Fitting an antibody to an XRE family regulator

A protein surface that mixes charged and oily groups poses an awkward problem. Covering a hydrocarbon side chain releases water and is usually favorable, but covering a charge or a backbone carbonyl is costly unless something replaces the water it loses. The site here, on an XRE family transcriptional regulator from Pseudomonadota, has all of these groups, spread over helices and loops.

The target sequence is: MSNAKKTPRQELAERLRGAREYLGLSQDEVAVAMQLSRPSVTLMESGGRKIEATELDRLAKLYRVSVEYLLSGREPEDTEPKQFAFLARAVKGLSESDVQEVARFAEFLKKSPK

The starting antibody Fv is: VH: QVQLQESGPGLVKPSETLSLTCTVSGGSISSSNYYWGWIRQPPGKGLEWIGSILYDGYTEYNPSLKSRVTISVDTSKNQFSLKMNSMTAADTAVYYCARPDGSGLGPLMAILGGPLDYWGQGTLVTVSS VL: QSALTQPPSVSGAPGQRVAISCTGSSANIGLSDRVHWYQQLPRTAPKLLIYGNSNRPSGVPDRFSGSQSGTSASLVITGLQPEDEADYFCQSVDFRLLAAVFGTGTKVTVL

Backbone model:
Amino acid sequence: MSNAKKTPRQELAERLRGAREYLGLSQDEVAVAMQLSRPSVTLMESGGRKIEATELDRLAKLYRVSVEYLLSGREPEDTEPKQFAFLARAVKGLSESDVQEVARFAEFLKKSPK
Amino acid sequence: QVQLQESGPGLVKPSETLSLTCTVSGGSISSSNYYWGWIRQPPGKGLEWIGSILYDGYTEYNPSLKSRVTISVDTSKNQFSLKMNSMTAADTAVYYCARPDGSGLGPLMAILGGPLDYWGQGTLVTVSS
Amino acid sequence: QSALTQPPSVSGAPGQRVAISCTGSSANIGLSDRVHWYQQLPRTAPKLLIYGNSNRPSGVPDRFSGSQSGTSASLVITGLQPEDEADYFCQSVDFRLLAAVFGTGTKVTVL
Repeated sequence: MSNAKKTPRQELAERLRGAREYLGLSQDEVAVAMQLSRPSVTLMESGGRKIEATELDRLAKLYRVSVEYLLSGREPEDTEPKQFAFLARAVKGLSESDVQEVARFAEFLKKSPK
Repeated sequence: QVQLQESGPGLVKPSETLSLTCTVSGGSISSSNYYWGWIRQPPGKGLEWIGSILYDGYTEYNPSLKSRVTISVDTSKNQFSLKMNSMTAADTAVYYCARPDGSGLGPLMAILGGPLDYWGQGTLVTVSS
Repeated sequence: QSALTQPPSVSGAPGQRVAISCTGSSANIGLSDRVHWYQQLPRTAPKLLIYGNSNRPSGVPDRFSGSQSGTSASLVITGLQPEDEADYFCQSVDFRLLAAVFGTGTKVTVL
């Protein structure tokens, strides 16, 4: 087993979790939107379940991202869902410290009081 | 104190495009906690969410209207706008701008689930042939 | 076809208690912890009355209260006053539609 590098399936699972959390959706809410069980969503986000092509397309649509982003971590050329395309473009060309600042700002937004 | 003011024509002919602007005063439109929404109310009827926008251009629309609605923001003027194509008599309504409070929420939940803590006074738009 | 159903009207005498139901589904109220209520006085814009099921914004009297159970929410007005005569709307997220949805509205009449 490789401990040094994540598999493509594990990377997909992490991007799914990140996309869901960024939008502020719970796993239960995604389950309703996808017409899946809550455990299926949990397993998708842990890498414990294979994701079918039609499910991946529906997840990309739900999360306002491209299928290419979910599979590779890269946005298609210039046709990306605006929120992730915005963040991805804002991070490109930034220094490591600037990337950390963007990440801290995103975390602040998640924790801001309701 | 934040105030919202709608402006635009009160009469639109069928098949034409409605164009409304909401001017925000007493606060900045460029807030990461607050979103900017459009809601309408046909005379004597209930409320319908049209769509909402963040200052950076992130936008969500009511799926029932998405094909003919565009919302945009102009941060230099502290304004956001609604365009709705192909107006019909069924679109006659009071149009409100309002502010979803997205504090502590991700952007989708902020737009969809944030309470509307400030509203404009509303502007009646009549679609008449 | 609203996703959230409210009674068209309720009435009460001054000092009485009235309750307004907001009935949804497992795709909206049953999943959301964020039901909001708005008061709309005649010929005015709606005003936020209750948020997050039960929280009152500053300036809203404590005779207004909200709750949520299962797929329904409720707004209760105790000590009904003439100025409470208005339309009341609930709001939720509908996760099947991915939209903000409002209830059908309830007219409160003070007798």

All structures are computed, and so is every verdict on whether binding rises, falls or holds. Numbering is sequential along each chain. Antibody residues carry HC for the heavy chain or LC for the light chain, and unprefixed residues belong to the target.

At the start, HC P107, HC L108 and HC M109 of CDR-H3 lie along the target from Y22 to L25, and HC E60 forms a salt bridge with R64. LC L31 rests against D28, E29 and V32, LC F95 against L25 and E29, LC R96 against Q35, and LC L98 against L62. Each trial mutates the best design so far, called the reference.

When HC M109K is applied in the first trial, binding should strengthen. The methionine packs on G24 and makes a backbone hydrogen bond with L23. The lysine instead hydrogen bonds to the G24 backbone, packs on L25 and forms a salt bridge with E29. A flexible chain with a positive tip seems well suited to a spot offering both backbone and an acid. This becomes the reference.

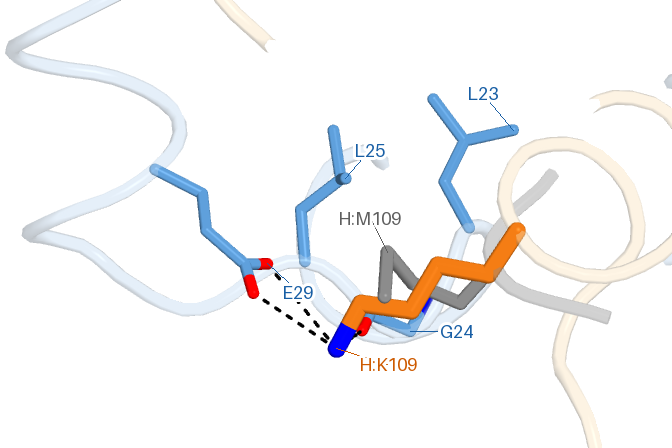
HC M109K beside L23, G24, L25 and E29, with the old side chain in gray, the new one in orange and target residues in blue. The close-ups each come from a single predicted structure, whose polar contacts are dashed; the discussion ignores those that don't recur across predictions.

With LC F95E, in CDR-L3, predicted binding falls far below the reference. The phenylalanine lies against L25, E29 and V32, while the variant cannot be placed on the target with confidence. Removing a hydrophobic ring and putting an acid near E29 could both be to blame.

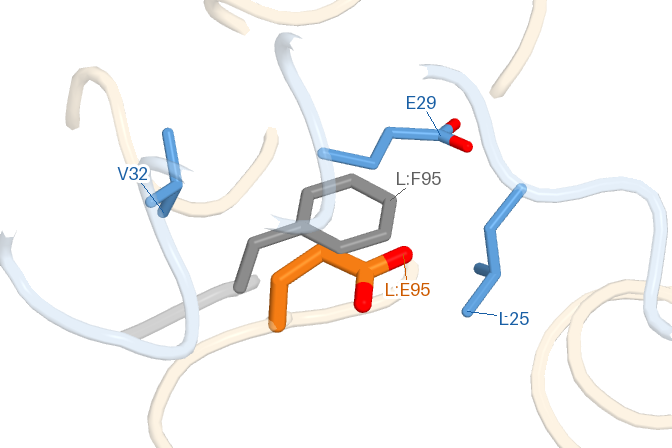
LC F95E with L25, E29 and V32.

For HC P107I, the predicted outcome is about the same affinity. Isoleucine keeps the proline's contacts with Y22 and L23 and reaches R89, while HC K109 loses its packing on L25. The changes may cancel, and the proline stays.

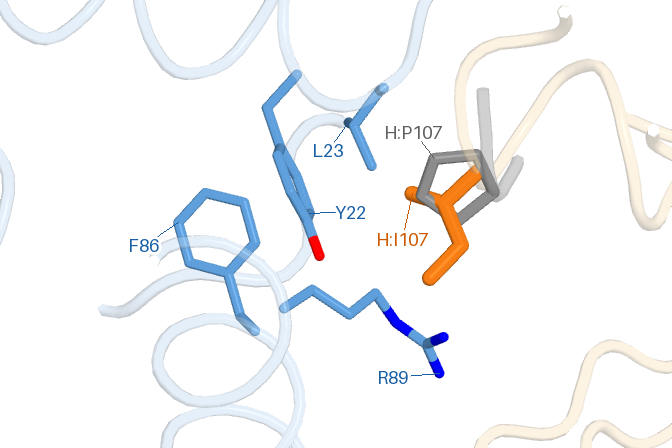
HC P107I with Y22, L23, F86 and R89.

HC Y55N, in CDR-H2, neither helps nor hurts computed binding appreciably. Neither side chain touches the target steadily, and the loss of contact between HC P107 and Y22 has no evident cost. The tyrosine is retained.

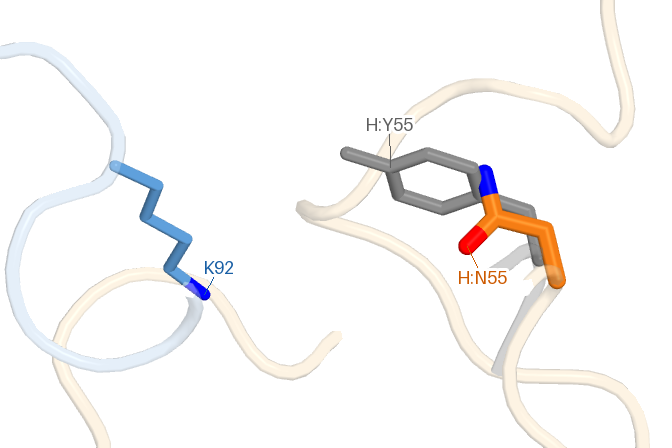
HC Y55N with K92.

When HC L108V is applied, the grip on the target should tighten. Valine packs on L23 and L25 just as leucine does. Elsewhere, HC Y58 gains contact with R64, while HC P107 comes away from Y22 and HC K109 from L25. The shorter side chain may let the loops settle more comfortably, though the contacts give no clear reason. The valine joins the reference.

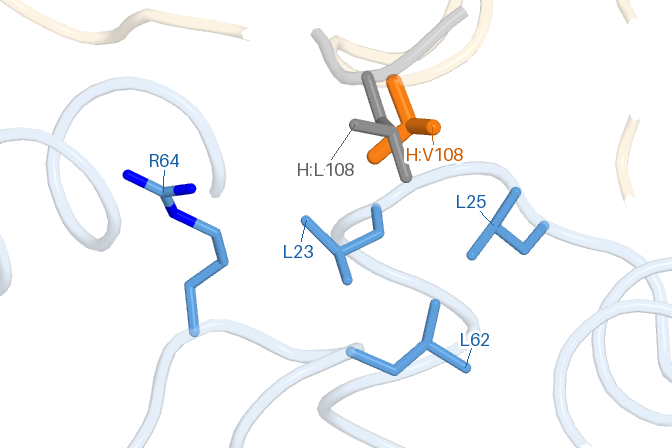
HC L108V with L23, L25, L62 and R64.

LC L31F, in CDR-L1, sends predicted binding sharply down. Leucine fits against D28, E29 and V32, but with phenylalanine no reliable complex emerges. Both are hydrophobic, so the likelier trouble is that a broad, rigid ring does not fit against this helix.

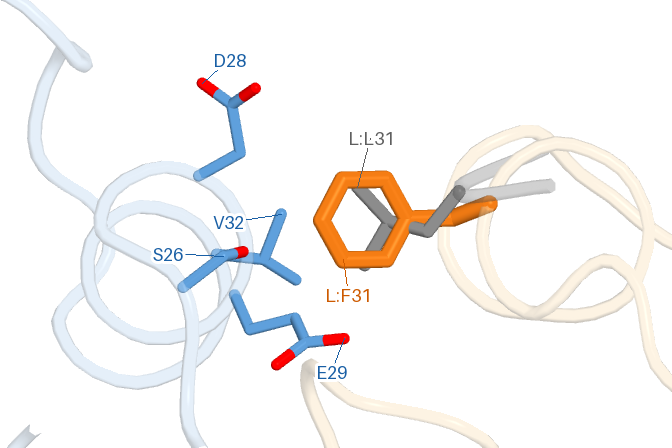
LC L31F with the target's S26, D28, E29 and V32.

For HC S32W, in CDR-H1, the prediction is essentially unchanged affinity. Serine only grazes K92, whereas tryptophan packs on V91, and LC L98 picks up A33. Extra contact does not automatically improve a design, and the mutation is left behind.

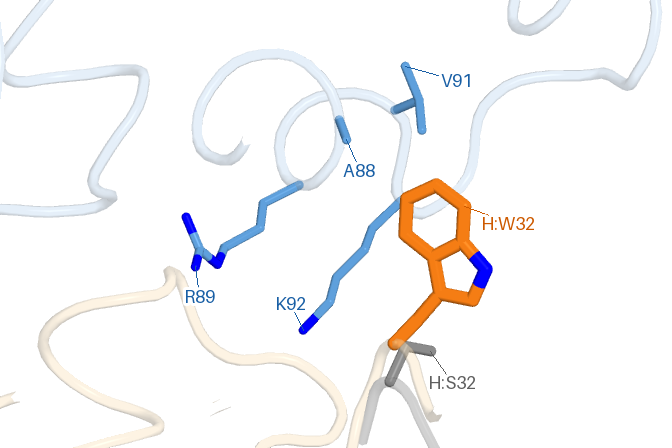
HC S32W with A88, R89, V91 and K92.

LC S26L, in CDR-L1, badly hurts computed binding. Neither residue holds a contact with the target, yet the antibody shifts, and HC Y58 and HC P107 lose their packing on R89. The effect is presumably indirect, perhaps through the shape of the loop that carries LC L31.

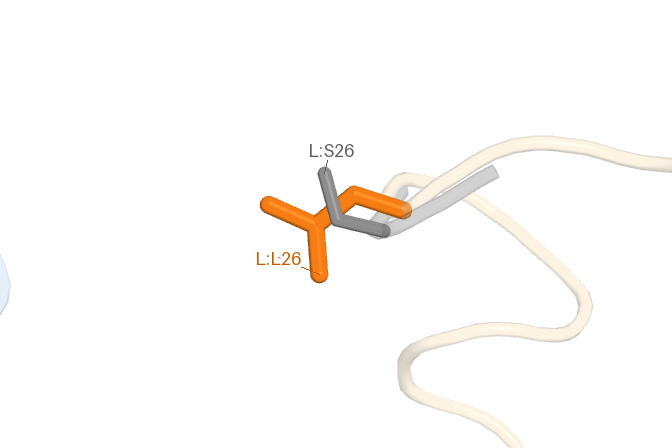
LC S26L, with no target residue close enough to draw.

When HC E60Y is applied in CDR-H2, binding should improve. The salt bridge with R64 gives way to tyrosine packing on the same arginine, and the antibody repositions. An exposed salt bridge often earns little because water competes for both charges, whereas an aromatic face can lie favorably against arginine. That may explain the gain, and the tyrosine is carried forward.

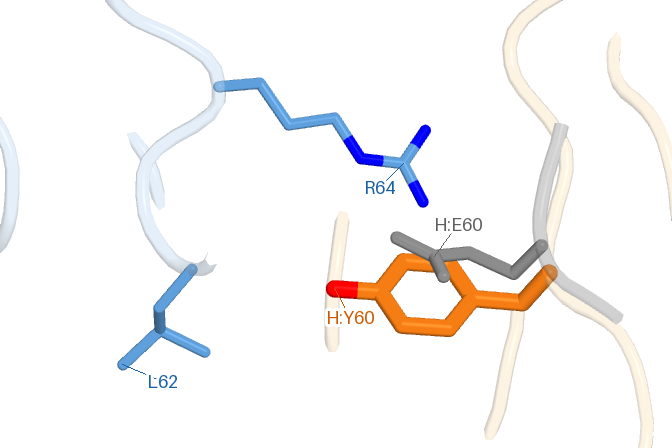
HC E60Y with L62 and R64.

HC D56Y and LC A27L together put predicted binding well below the reference. In CDR-H2, the aspartate's salt bridge with R89 is replaced by tyrosine packing on F86. In CDR-L1, leucine presses on V32, which alanine only brushes, and the binding orientation changes. The lost charge pair or crowding near V32 could be responsible, but this trial cannot separate them.

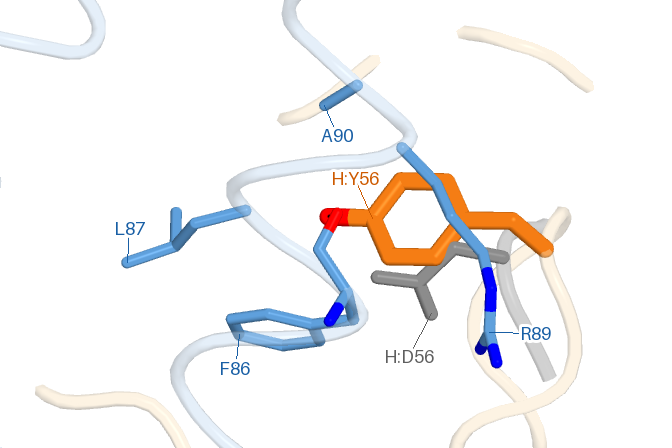
HC D56Y with F86, L87, R89 and A90, the old binder laid onto the new pose.

For HC Y60I, the predicted outcome is a loss of affinity. Isoleucine hardly reaches R64, where tyrosine packs, and the antibody moves. Since tyrosine outperforms both glutamate and isoleucine, its advantage probably lies in the ring's reach and flat face more than in simply being uncharged.

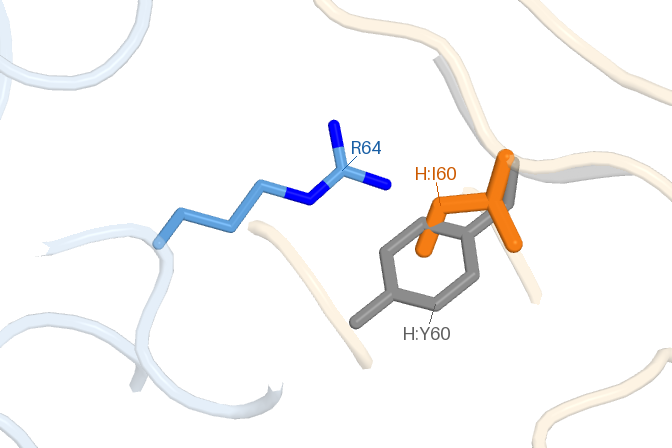
HC Y60I with R64, the old binder laid onto the new pose.

LC S26I does heavy damage to computed binding, and leaves no trustworthy placement on the target. The serine has no steady target contact to lose, so contacts do not explain this. Taken with the leucine result, it suggests that the loop tolerates bulky hydrophobic residues poorly here.

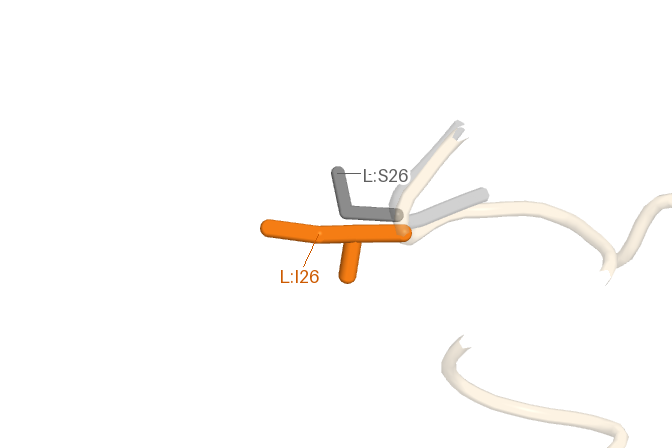
LC S26I laid onto the earlier design's pose, with no target residue near enough to show.

When HC K109S is applied, binding should weaken. Serine keeps neither the hydrogen bond to the G24 backbone nor the salt bridge with E29. The antibody shifts and HC Y35 finds a hydrogen bond to K92, which apparently does not compensate. Methionine has length without charge and serine has neither, so lysine seems to benefit from having both.

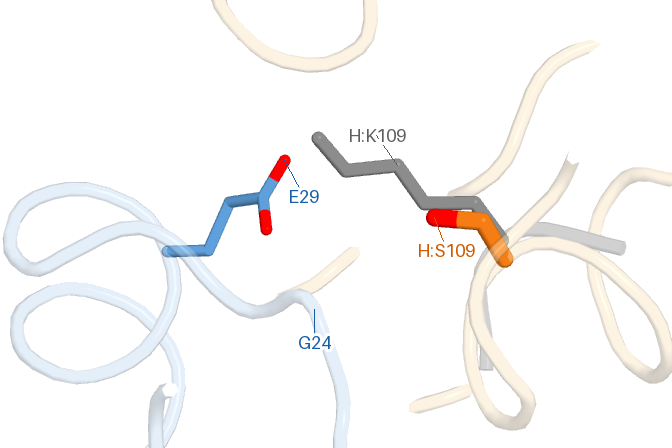
HC K109S with G24 and E29.

HC L54F with LC L31W drives predicted binding steeply down. The original leucines pack on R89 from CDR-H2 and on D28, E29 and V32 from CDR-L1, and the double mutant has no dependable docked structure. The earlier phenylalanine result makes LC W31 a suspect, but HC L54F is never tested alone.

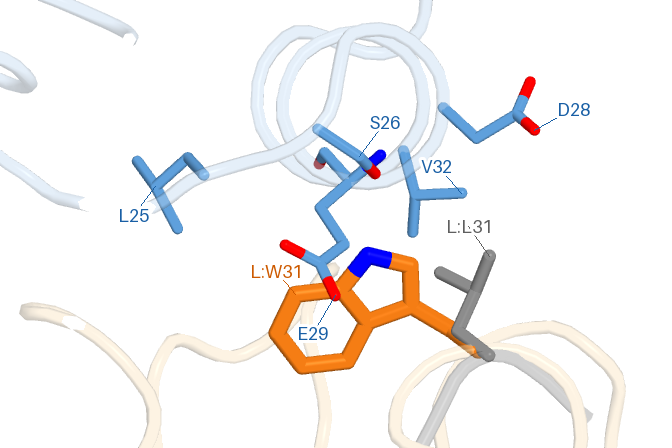
LC L31W, laid onto the earlier design's pose, with the target's L25, S26, D28, E29 and V32.

For HC T59S with HC G106K, the predicted outcome is a gain of affinity. The CDR-H2 serine preserves the threonine's backbone hydrogen bond to R64. The CDR-H3 lysine packs on G24, where glycine only skims L23 and G24, and HC V108 gains a backbone-to-backbone hydrogen bond with L23. A closer fit of CDR-H3 is plausible, though neither mutation can take the credit alone. Both enter the reference.

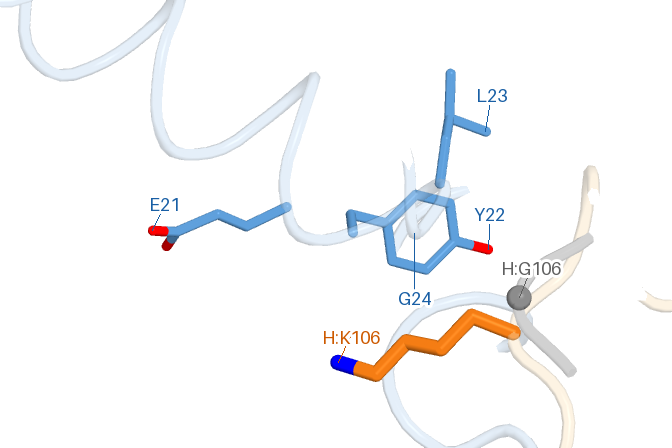
HC G106K with E21, Y22, L23 and G24.

LC F95K greatly hurts computed binding. The ring that packs on L25 and E29 is gone, and no convincing complex is found, even though lysine could in principle pair with E29. With both charges faring badly here, the position appears to need hydrophobic packing.

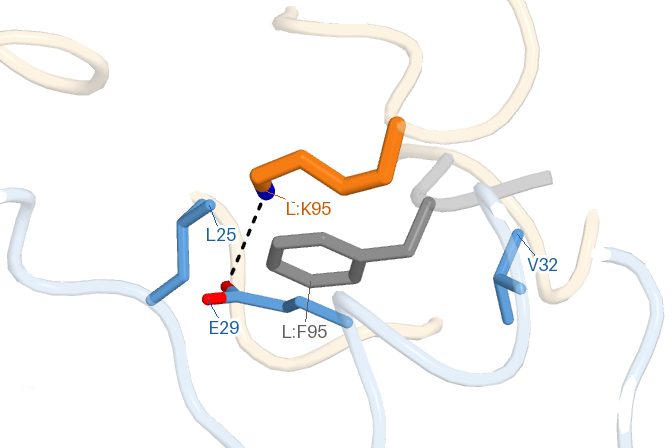
LC F95K with L25, E29 and V32.

The best design overall therefore carries HC T59S, HC E60Y, HC G106K, HC L108V and HC M109K, with the light chain unchanged. It is predicted to bind far better than the start, through a confidently modelled interface.

Its sequence is: VH: QVQLQESGPGLVKPSETLSLTCTVSGGSISSSNYYWGWIRQPPGKGLEWIGSILYDGYSYYNPSLKSRVTISVDTSKNQFSLKMNSMTAADTAVYYCARPDGSGLKPVKAILGGPLDYWGQGTLVTVSS VL: QSALTQPPSVSGAPGQRVAISCTGSSANIGLSDRVHWYQQLPRTAPKLLIYGNSNRPSGVPDRFSGSQSGTSASLVITGLQPEDEADYFCQSVDFRLLAAVFGTGTKVTVL

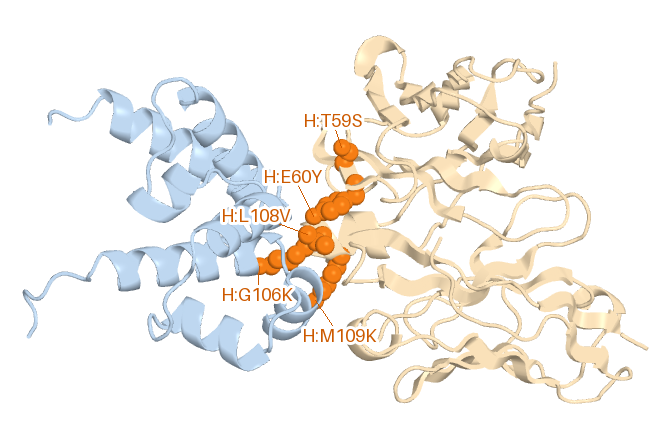
The final complex, with the target in pale blue, the binder in pale orange and the side chains that differ from the start as orange spheres.

The predictions favor a binder whose CDR-H3 follows the target closely from Y22 to L25. That means compact hydrophobic residues at HC 107 and HC 108, backbone hydrogen bonding to L23, and a long, positive side chain at HC 109 to reach the G24 backbone and E29. At R64 they favor an aromatic ring at HC 60 beside a backbone hydrogen bond from HC 59. HC K106 and HC S59 are supported only as a pair.

On the light chain, they favor keeping leucine at LC 31 against E29 and V32, and phenylalanine at LC 95 against L25 and E29. LC R96 at Q35, LC L98 at L62 and the HC S32 backbone at K92 complete the modelled interface. The substitutions to avoid are either charge at LC 95, aromatic rings at LC 31, short side chains at HC 109, and bulky hydrophobic residues at LC 26, which matters despite having no steady contact with the target.